# Mutating an antibody Fv against a Streptomyces MerR regulator

The starting design was an antibody Fv, modelled against a loop and neighbouring helices of a MerR family transcriptional regulator from Streptomyces. All structures and binding outcomes described here were computed, not measured.

Target: MVDLTADLQTALWNVTEAAEAAGVAPNVVHNWRYRGRLSIAGRDRKGRPLFLAIDVIRAEKATRERARRTYTAQAA

Starting design: VH: EVQLVQSGAEVKKPGASVKVSCKASGYNFEEYTVHWVRQAPGQGLEWIGGIVLIIDLTVYRRKFQGRVTMTADTSTSTVYMELSSLRSEDTAVYYCARYNYGNALGVWGQGTLVTVSS VL: DVQVTQSPSSLSASVGDRVTITCRSSQSLLDKNGKNLLSWYLHKPGKAPQLLIYEASKRASGVPDRFSGSGSGTDFTLTISSLQPEDFATYYCMQGVKVPRTFGQGTKVEIK

Predicted starting complex, target first:
Amino acid sequence: MVDLTADLQTALWNVTEAAEAAGVAPNVVHNWRYRGRLSIAGRDRKGRPLFLAIDVIRAEKATRERARRTYTAQAA
Amino acid sequence: EVQLVQSGAEVKKPGASVKVSCKASGYNFEEYTVHWVRQAPGQGLEWIGGIVLIIDLTVYRRKFQGRVTMTADTSTSTVYMELSSLRSEDTAVYYCARYNYGNALGVWGQGTLVTVSS
Amino acid sequence: DVQVTQSPSSLSASVGDRVTITCRSSQSLLDKNGKNLLSWYLHKPGKAPQLLIYEASKRASGVPDRFSGSGSGTDFTLTISSLQPEDFATYYCMQGVKVPRTFGQGTKVEIK
Repeated sequence: MVDLTADLQTALWNVTEAAEAAGVAPNVVHNWRYRGRLSIAGRDRKGRPLFLAIDVIRAEKATRERARRTYTAQAA
Repeated sequence: EVQLVQSGAEVKKPGASVKVSCKASGYNFEEYTVHWVRQAPGQGLEWIGGIVLIIDLTVYRRKFQGRVTMTADTSTSTVYMELSSLRSEDTAVYYCARYNYGNALGVWGQGTLVTVSS
Repeated sequence: DVQVTQSPSSLSASVGDRVTITCRSSQSLLDKNGKNLLSWYLHKPGKAPQLLIYEASKRASGVPDRFSGSGSGTDFTLTISSLQPEDFATYYCMQGVKVPRTFGQGTKVEIK
């Protein structure tokens, strides 16, 4: 379970935690990386990527904002 | 310079409510978690709860659940803590504090004395 | 809740003394990334608490190097290598691993 009460400026989340916190599938987190919307902030002992909690939350908010704008444009 | 500046001292009667403000400056207000800690006379520090601003999440210590509400106003960079159904045991200095070094409270407001007496 | 117990509750010391305060937690404070989420604070009457040590052993900005922290897991120590007049205060540890965040009961360092 991801800890949303941690200091978001320093907490590091793996892909699974980032996906859980954002309410998305892990492939969405990988897509954020691919599109340059989320950067790797560190790596675990096995070399797997870690992300800053605040960056994950920013990426999720930006995705919601884009989805809302797309729906509004289609309705007009 | 990072600062937290709190509202002034309050005197309340039992059963009333108090709302303490904590105005932040010098940092990106929404992206940090603000906590409230109190110290009653002759006692230690007691964590009350915190607000995770960017996701609008509040977390309260169980003993305060139902009596405390933490809110924020982003337009004024101010966090509020309201404590209701006040008792004499709620007499304390109330501090707001922000995380600064991981899960450590590196920035503190000056404190607000709340006195509850009949 | 995670219980945090300090020892001693108070002590008397002279300027120049080496002072050691311990903090014991009912649960490990080691997070999944190997960080010990224990912090130490100095608190004087009429003033806000001041962060001294974070992550068990790291000194906060502006804190003199006479303050040091050590320990891991459940047992932690704050050491003041040479007590100064401004160090007479109450010291608290706090665990940051679990909600609710919890403080030790405090250690009052008094002038002998």

Residues were numbered sequentially along each chain. VH Tyr99, Gly102 and Asn103, in CDR-H3, met the target loop at Ala6 and Asp7, while VL Arg101 held target Thr5. Hydrophobic CDR-H2 residues covered target Leu4, Leu8, Ile54 and Ile57. Salt bridges joined VH Glu31 to target Arg58 and VL Lys32 to target Glu17.

Each round mutated the template, meaning the best design so far, and only improvements were carried forward.

## Round 1: aspartate in place of VH Asn103, isoleucine in place of VL Lys32

VH Asn103 had touched target Ala6 and hydrogen-bonded to the Asp7 backbone; VL Lys32 had paired with target Glu17. With these mutations, predicted affinity fell sharply. No reliable pose emerged, perhaps because aspartate cannot donate a side-chain hydrogen bond and isoleucine cannot form a salt bridge.

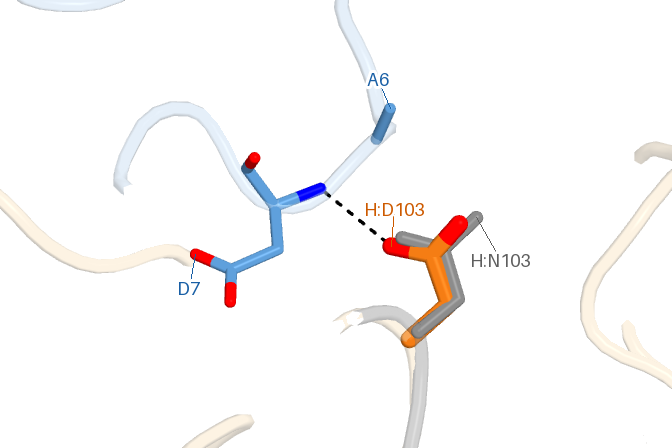
Aspartate in place of VH Asn103 near target Ala6 and Asp7, with the old side chain gray, the new orange and target residues blue. Here and below, any dashes link polar atoms that lie close in one sampled model; a bond that most other predictions lack is treated as absent in the text.

## Round 2: aspartate in place of VH Tyr99, histidine in place of VH Gly102

VH Tyr99 had rested against target Ala6 and Asp7, and the VH Gly102 backbone had hydrogen-bonded to that aspartate. Incorporating both mutations reduced predicted affinity, leaving the pose uncertain. A carboxylate may have repelled target Asp7, or histidine may have crowded the loop.

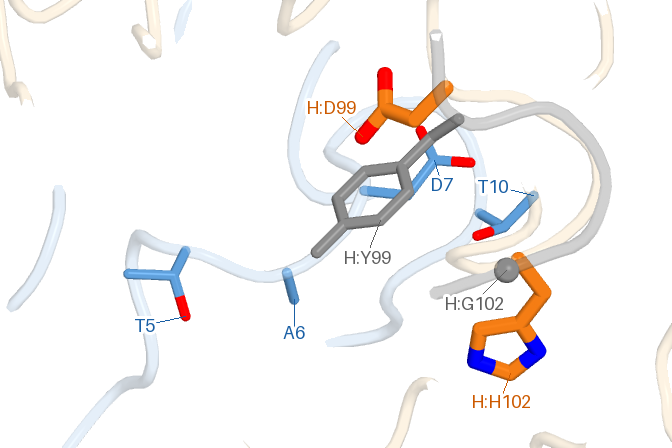
Aspartate and histidine in place of VH Tyr99 and Gly102, near target Thr5, Ala6, Asp7 and Thr10.

## Round 3: arginine in place of VH Glu31, histidine in place of VH Gly102

Besides pairing with target Arg58, VH Glu31 had contacted target Gln9 and Ile54; VH Gly102 had bonded to target Asp7. Binding was modelled for the pair, which hurt it badly. Contacts were unresolved, but charge reversal beside target Arg58 plausibly compounded any cost of histidine.

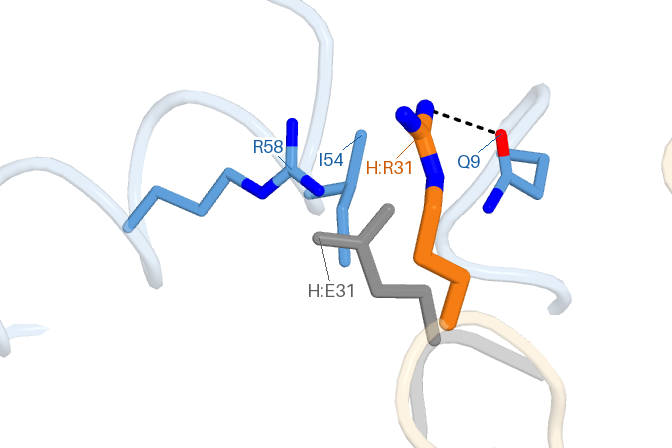
Arginine in place of VH Glu31, near target Gln9, Ile54 and Arg58.

## Round 4: glutamate in place of VH Ile54, phenylalanine in place of VH Ile55

VH Ile54 had touched target Ile54, Ile57 and Lys61, and VH Ile55 target Leu4 and Ile57. With both mutations included, the binder was predicted to track the template closely, so neither was kept.

Glutamate formed a salt bridge with target Lys61 and touched Leu8 and Ile57, while phenylalanine reached target Leu4, Leu8, Trp13, Ala21 and Ile57. VH Tyr101 met target Thr10, and the VH Gly102 hydrogen bond moved there from target Asp7. The gains may merely have offset what was displaced.

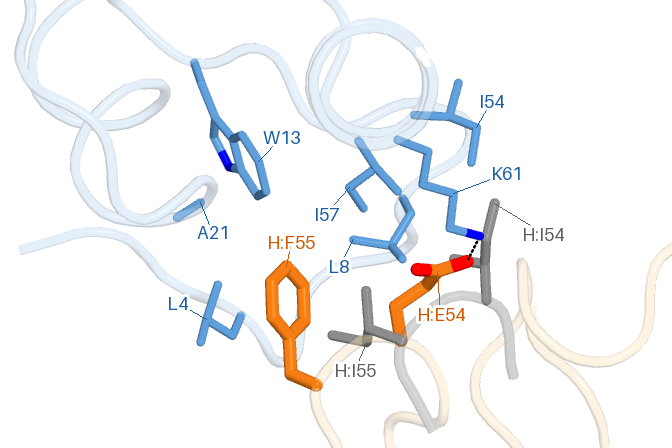
Glutamate and phenylalanine in place of VH Ile54 and Ile55, near target Leu4, Leu8, Trp13, Ile57 and Lys61.

## Round 5: isoleucine in place of VH Gly102, aspartate in place of VH Asn103

Both original residues had hydrogen-bonded to target Asp7. With these replacements, computed affinity fell steeply, and the binder could not be placed reliably. Branched isoleucine may have strained a conformation suited to glycine, while aspartate brought like charges together.

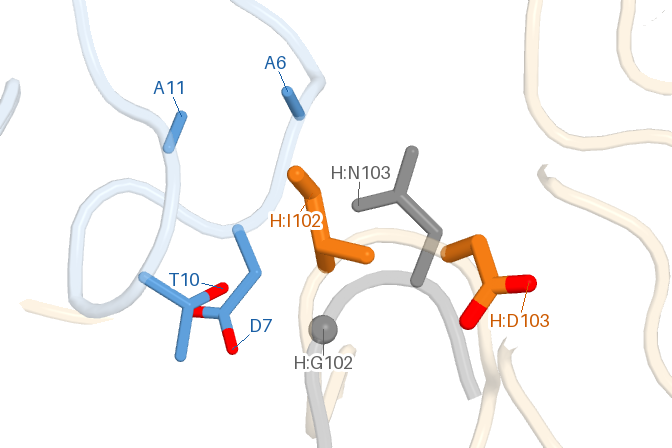
Isoleucine and aspartate in place of VH Gly102 and Asn103, near target Ala6, Asp7, Thr10 and Ala11.

## Round 6: glycine in place of VH Leu57, arginine in place of VL Lys32

VH Leu57 had covered target Leu4, and VL Lys32 had paired with target Glu17. Incorporating the mutations reduced predicted affinity and left the interface undefined. Because arginine preserved the charge, lost hydrophobic contact seemed a likely cause, although arginine's shape could also have mattered.

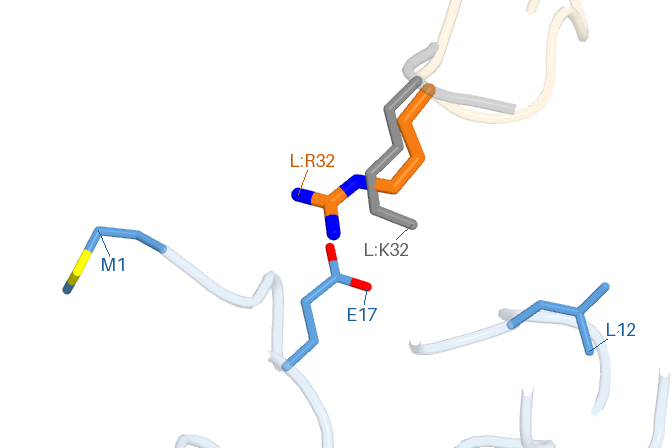
Arginine in place of VL Lys32, overlaid on the template's pose near target Met1, Leu12 and Glu17.

## Round 7: leucine in place of VH Val59, glutamine in place of VH Tyr99

VH Val59 had touched target Thr5, and VH Tyr99 target Ala6 and Asp7. Binding was computed for this combination, which hurt it. No dependable structure resulted; flexible glutamine may have supported the target loop less well than a flat ring.

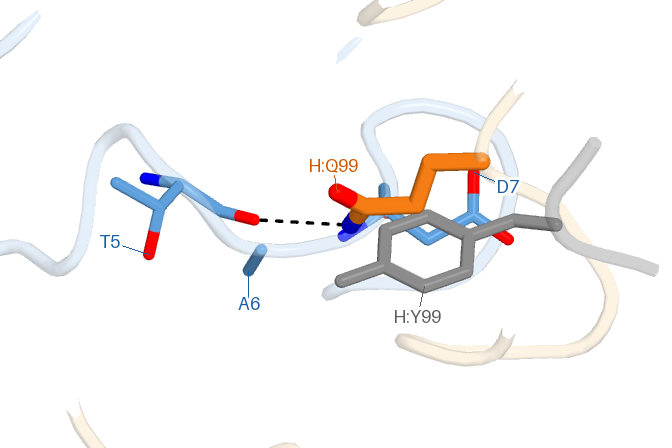
Glutamine in place of VH Tyr99, near target Thr5, Ala6 and Asp7.

## Round 8: isoleucine in place of VH Asn103, tyrosine in place of VL Lys32

The asparagine had bonded to the target's Asp7 backbone, and the lysine to its Glu17. As long as both mutations were included, the binder was expected to underperform the template greatly. Its placement was uncertain, but neither substitute could reproduce the original polar interaction, a probable cost.

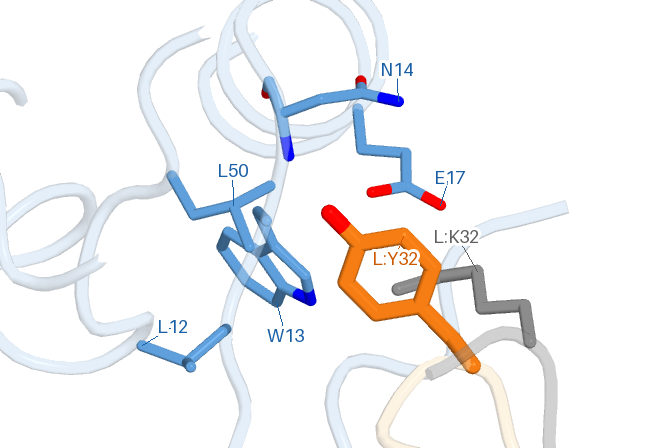
Tyrosine in place of VL Lys32, near target Leu12, Trp13, Asn14, Glu17 and Leu50.

## Round 9: leucine in place of VH Ile54, serine in place of VH Tyr99

VH Ile54 had leaned on target Ile54, Ile57 and Lys61, and VH Tyr99 on target Ala6 and Asp7. With these mutations, predicted affinity fell. No clear pose was found. Small serine possibly left a gap, though leucine's different branching may have contributed.

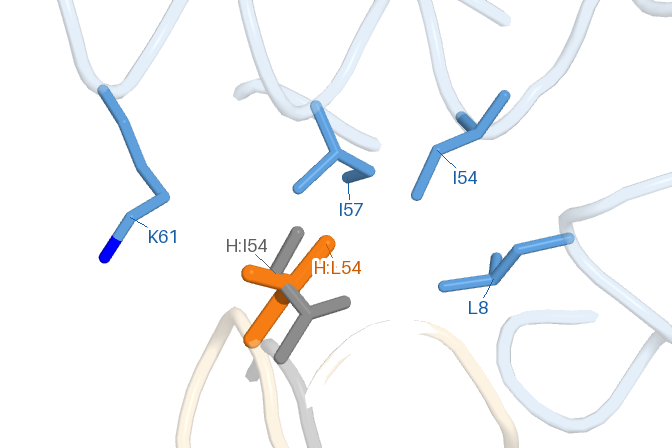
Leucine in place of VH Ile54, near target Leu8, Ile54, Ile57 and Lys61.

## Round 10: asparagine in place of VH Ile55, tyrosine in place of VL Lys32

VH Ile55 had nestled against target Leu4 and Ile57, while VL Lys32 had paired with target Glu17. Incorporating both changes reduced modelled affinity. The contacts remained unknown, but a polar amide on a hydrophobic patch and a missing salt bridge were plausible causes.

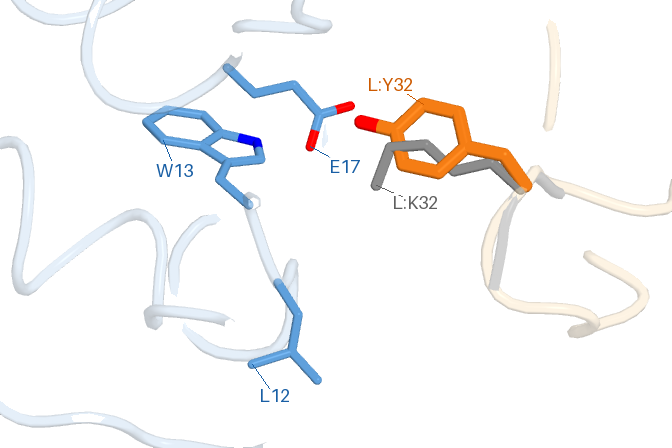
Tyrosine in place of VL Lys32, overlaid on the template's pose near target Leu12, Trp13 and Glu17.

## Round 11: valine in place of VL Asn33, tryptophan in place of VL Arg101

VL Asn33 had only grazed target Leu12, whereas VL Arg101 had hydrogen-bonded to the backbone and side chain of target Thr5. Binding was modelled for the pair, which hurt it severely. No trustworthy arrangement emerged; rigid tryptophan probably could not reproduce arginine's bonds.

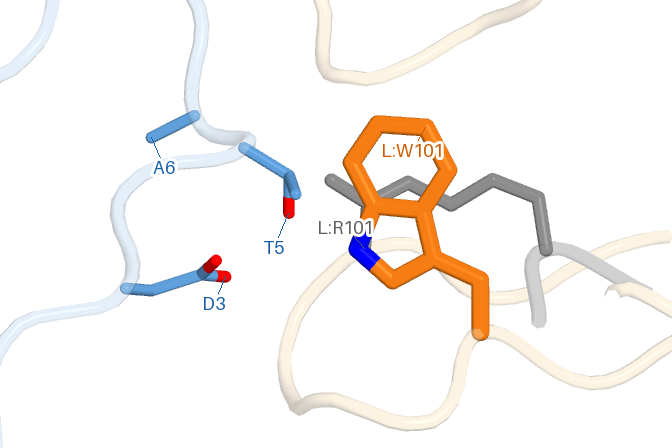
Tryptophan in place of VL Arg101, near target Asp3, Thr5 and Ala6.

## Round 12: phenylalanine in place of VH Tyr99, histidine in place of VL Asn33

The tyrosine had lain against target Ala6 and Asp7, and the asparagine had brushed target Leu12. With both mutations included, the binder was predicted to outbind the template, and it became the new template.

Phenylalanine retained the ring's contacts. Histidine hydrogen-bonded to the target's Leu12 backbone and packed against its Leu12 and Leu50. Elsewhere, VH Glu30 paired with target Lys61, and target Thr5 gained contact with VH Thr33 while losing VL Val99. Histidine's fuller engagement offered a likely explanation, but neither mutation was tested alone.

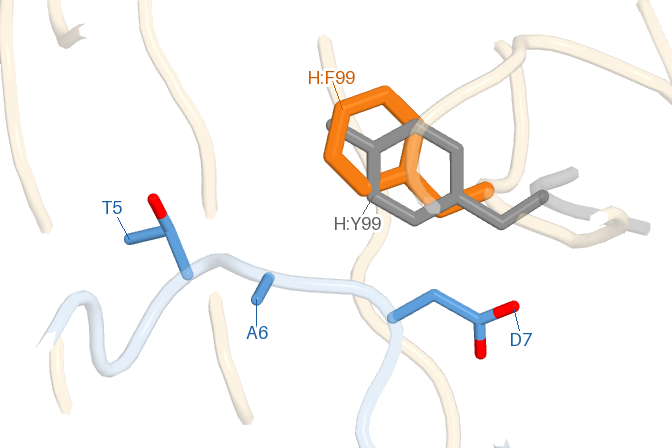
Phenylalanine in place of VH Tyr99, near target Thr5, Ala6 and Asp7.

## Round 13: alanine in place of VH Tyr32, tyrosine in place of VH Phe99

VH Tyr32 had touched target Gln9, and VH Phe99 target Ala6 and Asp7. With these mutations, predicted affinity fell. The restored tyrosine kept the ring's contacts, but alanine made no lasting contact. VH Glu31 lost its backbone bond to target Gln9, and VH Thr33 left target Thr5, suggesting a loosened CDR-H1.

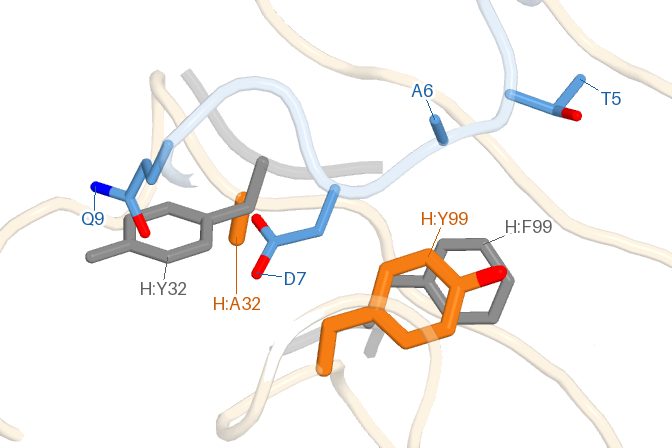
Alanine and tyrosine in place of VH Tyr32 and Phe99, near target Thr5, Ala6, Asp7 and Gln9.

## Round 14: tyrosine in place of VH Thr33, glutamine in place of VH Asn100

VH Thr33 had contacted target Thr5, while VH Asn100 had scarcely reached target Asp7. Incorporating the pair greatly boosted predicted affinity, and this variant became the template.

Tyrosine kept the contact with target Thr5 and added a hydrogen bond to the Leu4 backbone; glutamine remained marginal. VH Ile55 gained target Leu8, and VL Val99 regained target Thr5. VH Val52 and Val59 lost contact with that threonine, and VL Arg101 lost a salt bridge to target Asp3. Tyrosine's longer reach probably helped secure the loop, although a contribution from glutamine could not be excluded.

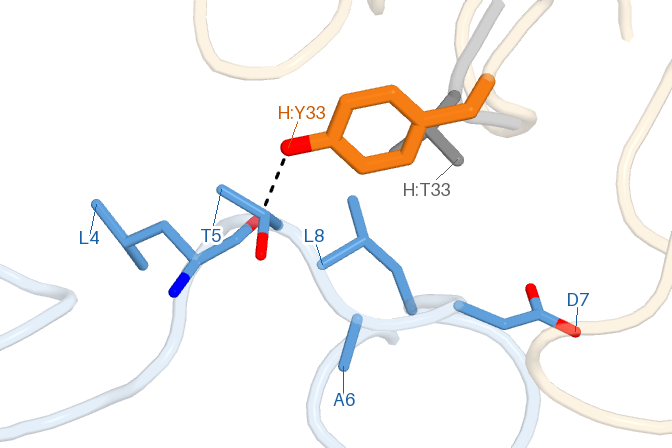
Tyrosine in place of VH Thr33, near target Leu4 through Leu8.

## Round 15: isoleucine in place of VH Phe99, leucine in place of VH Asn103

Both original residues had engaged target Ala6 and Asp7. Binding was computed for the replacements, which hurt it greatly and left no convincing pose. Aliphatic side chains presumably supplied neither the ring's flat surface nor the amide's hydrogen bond.

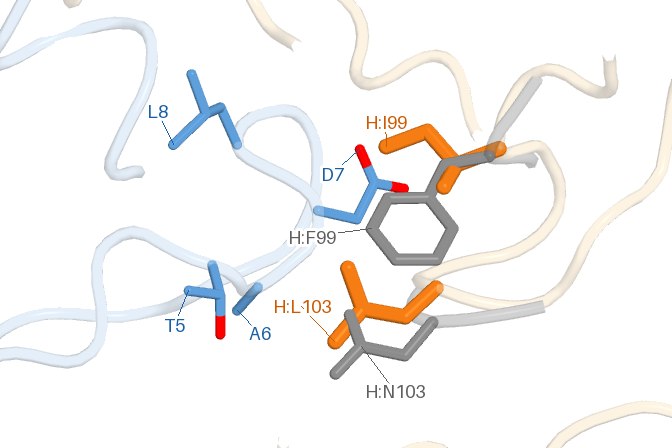
Isoleucine and leucine in place of VH Phe99 and Asn103, overlaid on the template's pose near target Thr5 through Leu8.

## Round 16: arginine in place of VH Gln100, serine in place of VL Arg101

VH Gln100 had skimmed target Asp7, and VL Arg101 had hydrogen-bonded to target Thr5. As long as both mutations were included, the binder was expected to underperform the template. Neither new residue engaged the target consistently, and VH Ile55 lost target Leu8. Serine was probably too short to replace arginine.

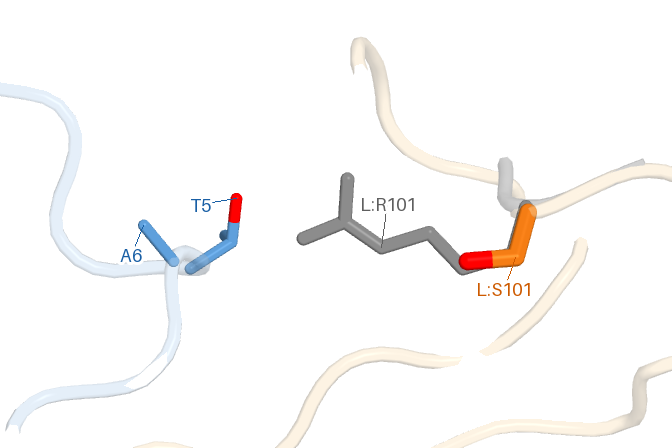
Serine in place of VL Arg101, near target Thr5 and Ala6.

## The final design and the target's preferences

The best design came from round 14 and was predicted to bind far better than the start. It carried the new residues VH Tyr33, Phe99 and Gln100, and VL His33.

Final design: VH: EVQLVQSGAEVKKPGASVKVSCKASGYNFEEYYVHWVRQAPGQGLEWIGGIVLIIDLTVYRRKFQGRVTMTADTSTSTVYMELSSLRSEDTAVYYCARFQYGNALGVWGQGTLVTVSS VL: DVQVTQSPSSLSASVGDRVTITCRSSQSLLDKHGKNLLSWYLHKPGKAPQLLIYEASKRASGVPDRFSGSGSGTDFTLTISSLQPEDFATYYCMQGVKVPRTFGQGTKVEIK

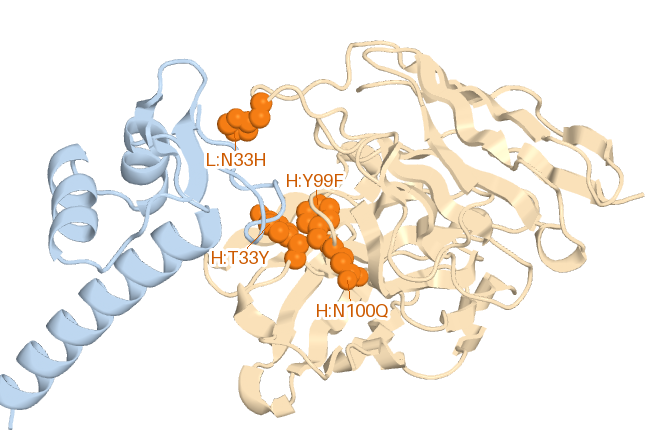
The final complex, with the target pale blue, the binder pale orange and side chains differing from the start as orange spheres.

Because mutations came in pairs, preferences at single positions remained inferences. The predictions favored side chains that hydrogen-bonded to the target loop's backbone: VH Tyr33 to Leu4, VL Arg101 to Thr5, VH Asn103 to Asp7 and VL His33 to Leu12. Around these, they favored aromatic rings at VH positions 32 and 99, glycine at VH 102, and hydrophobic residues at VH 55 and 57 against target Leu4. VH Glu30, VH Glu31 and VL Lys32 complemented the charges of target Lys61, Arg58 and Glu17, respectively.

The predictions argued against replacing VH Asn103, which always accompanied a large loss, and against adding bulk at VH 102, removing either aromatic ring, reversing the charge at VH 31, or giving up VL Lys32 or Arg101.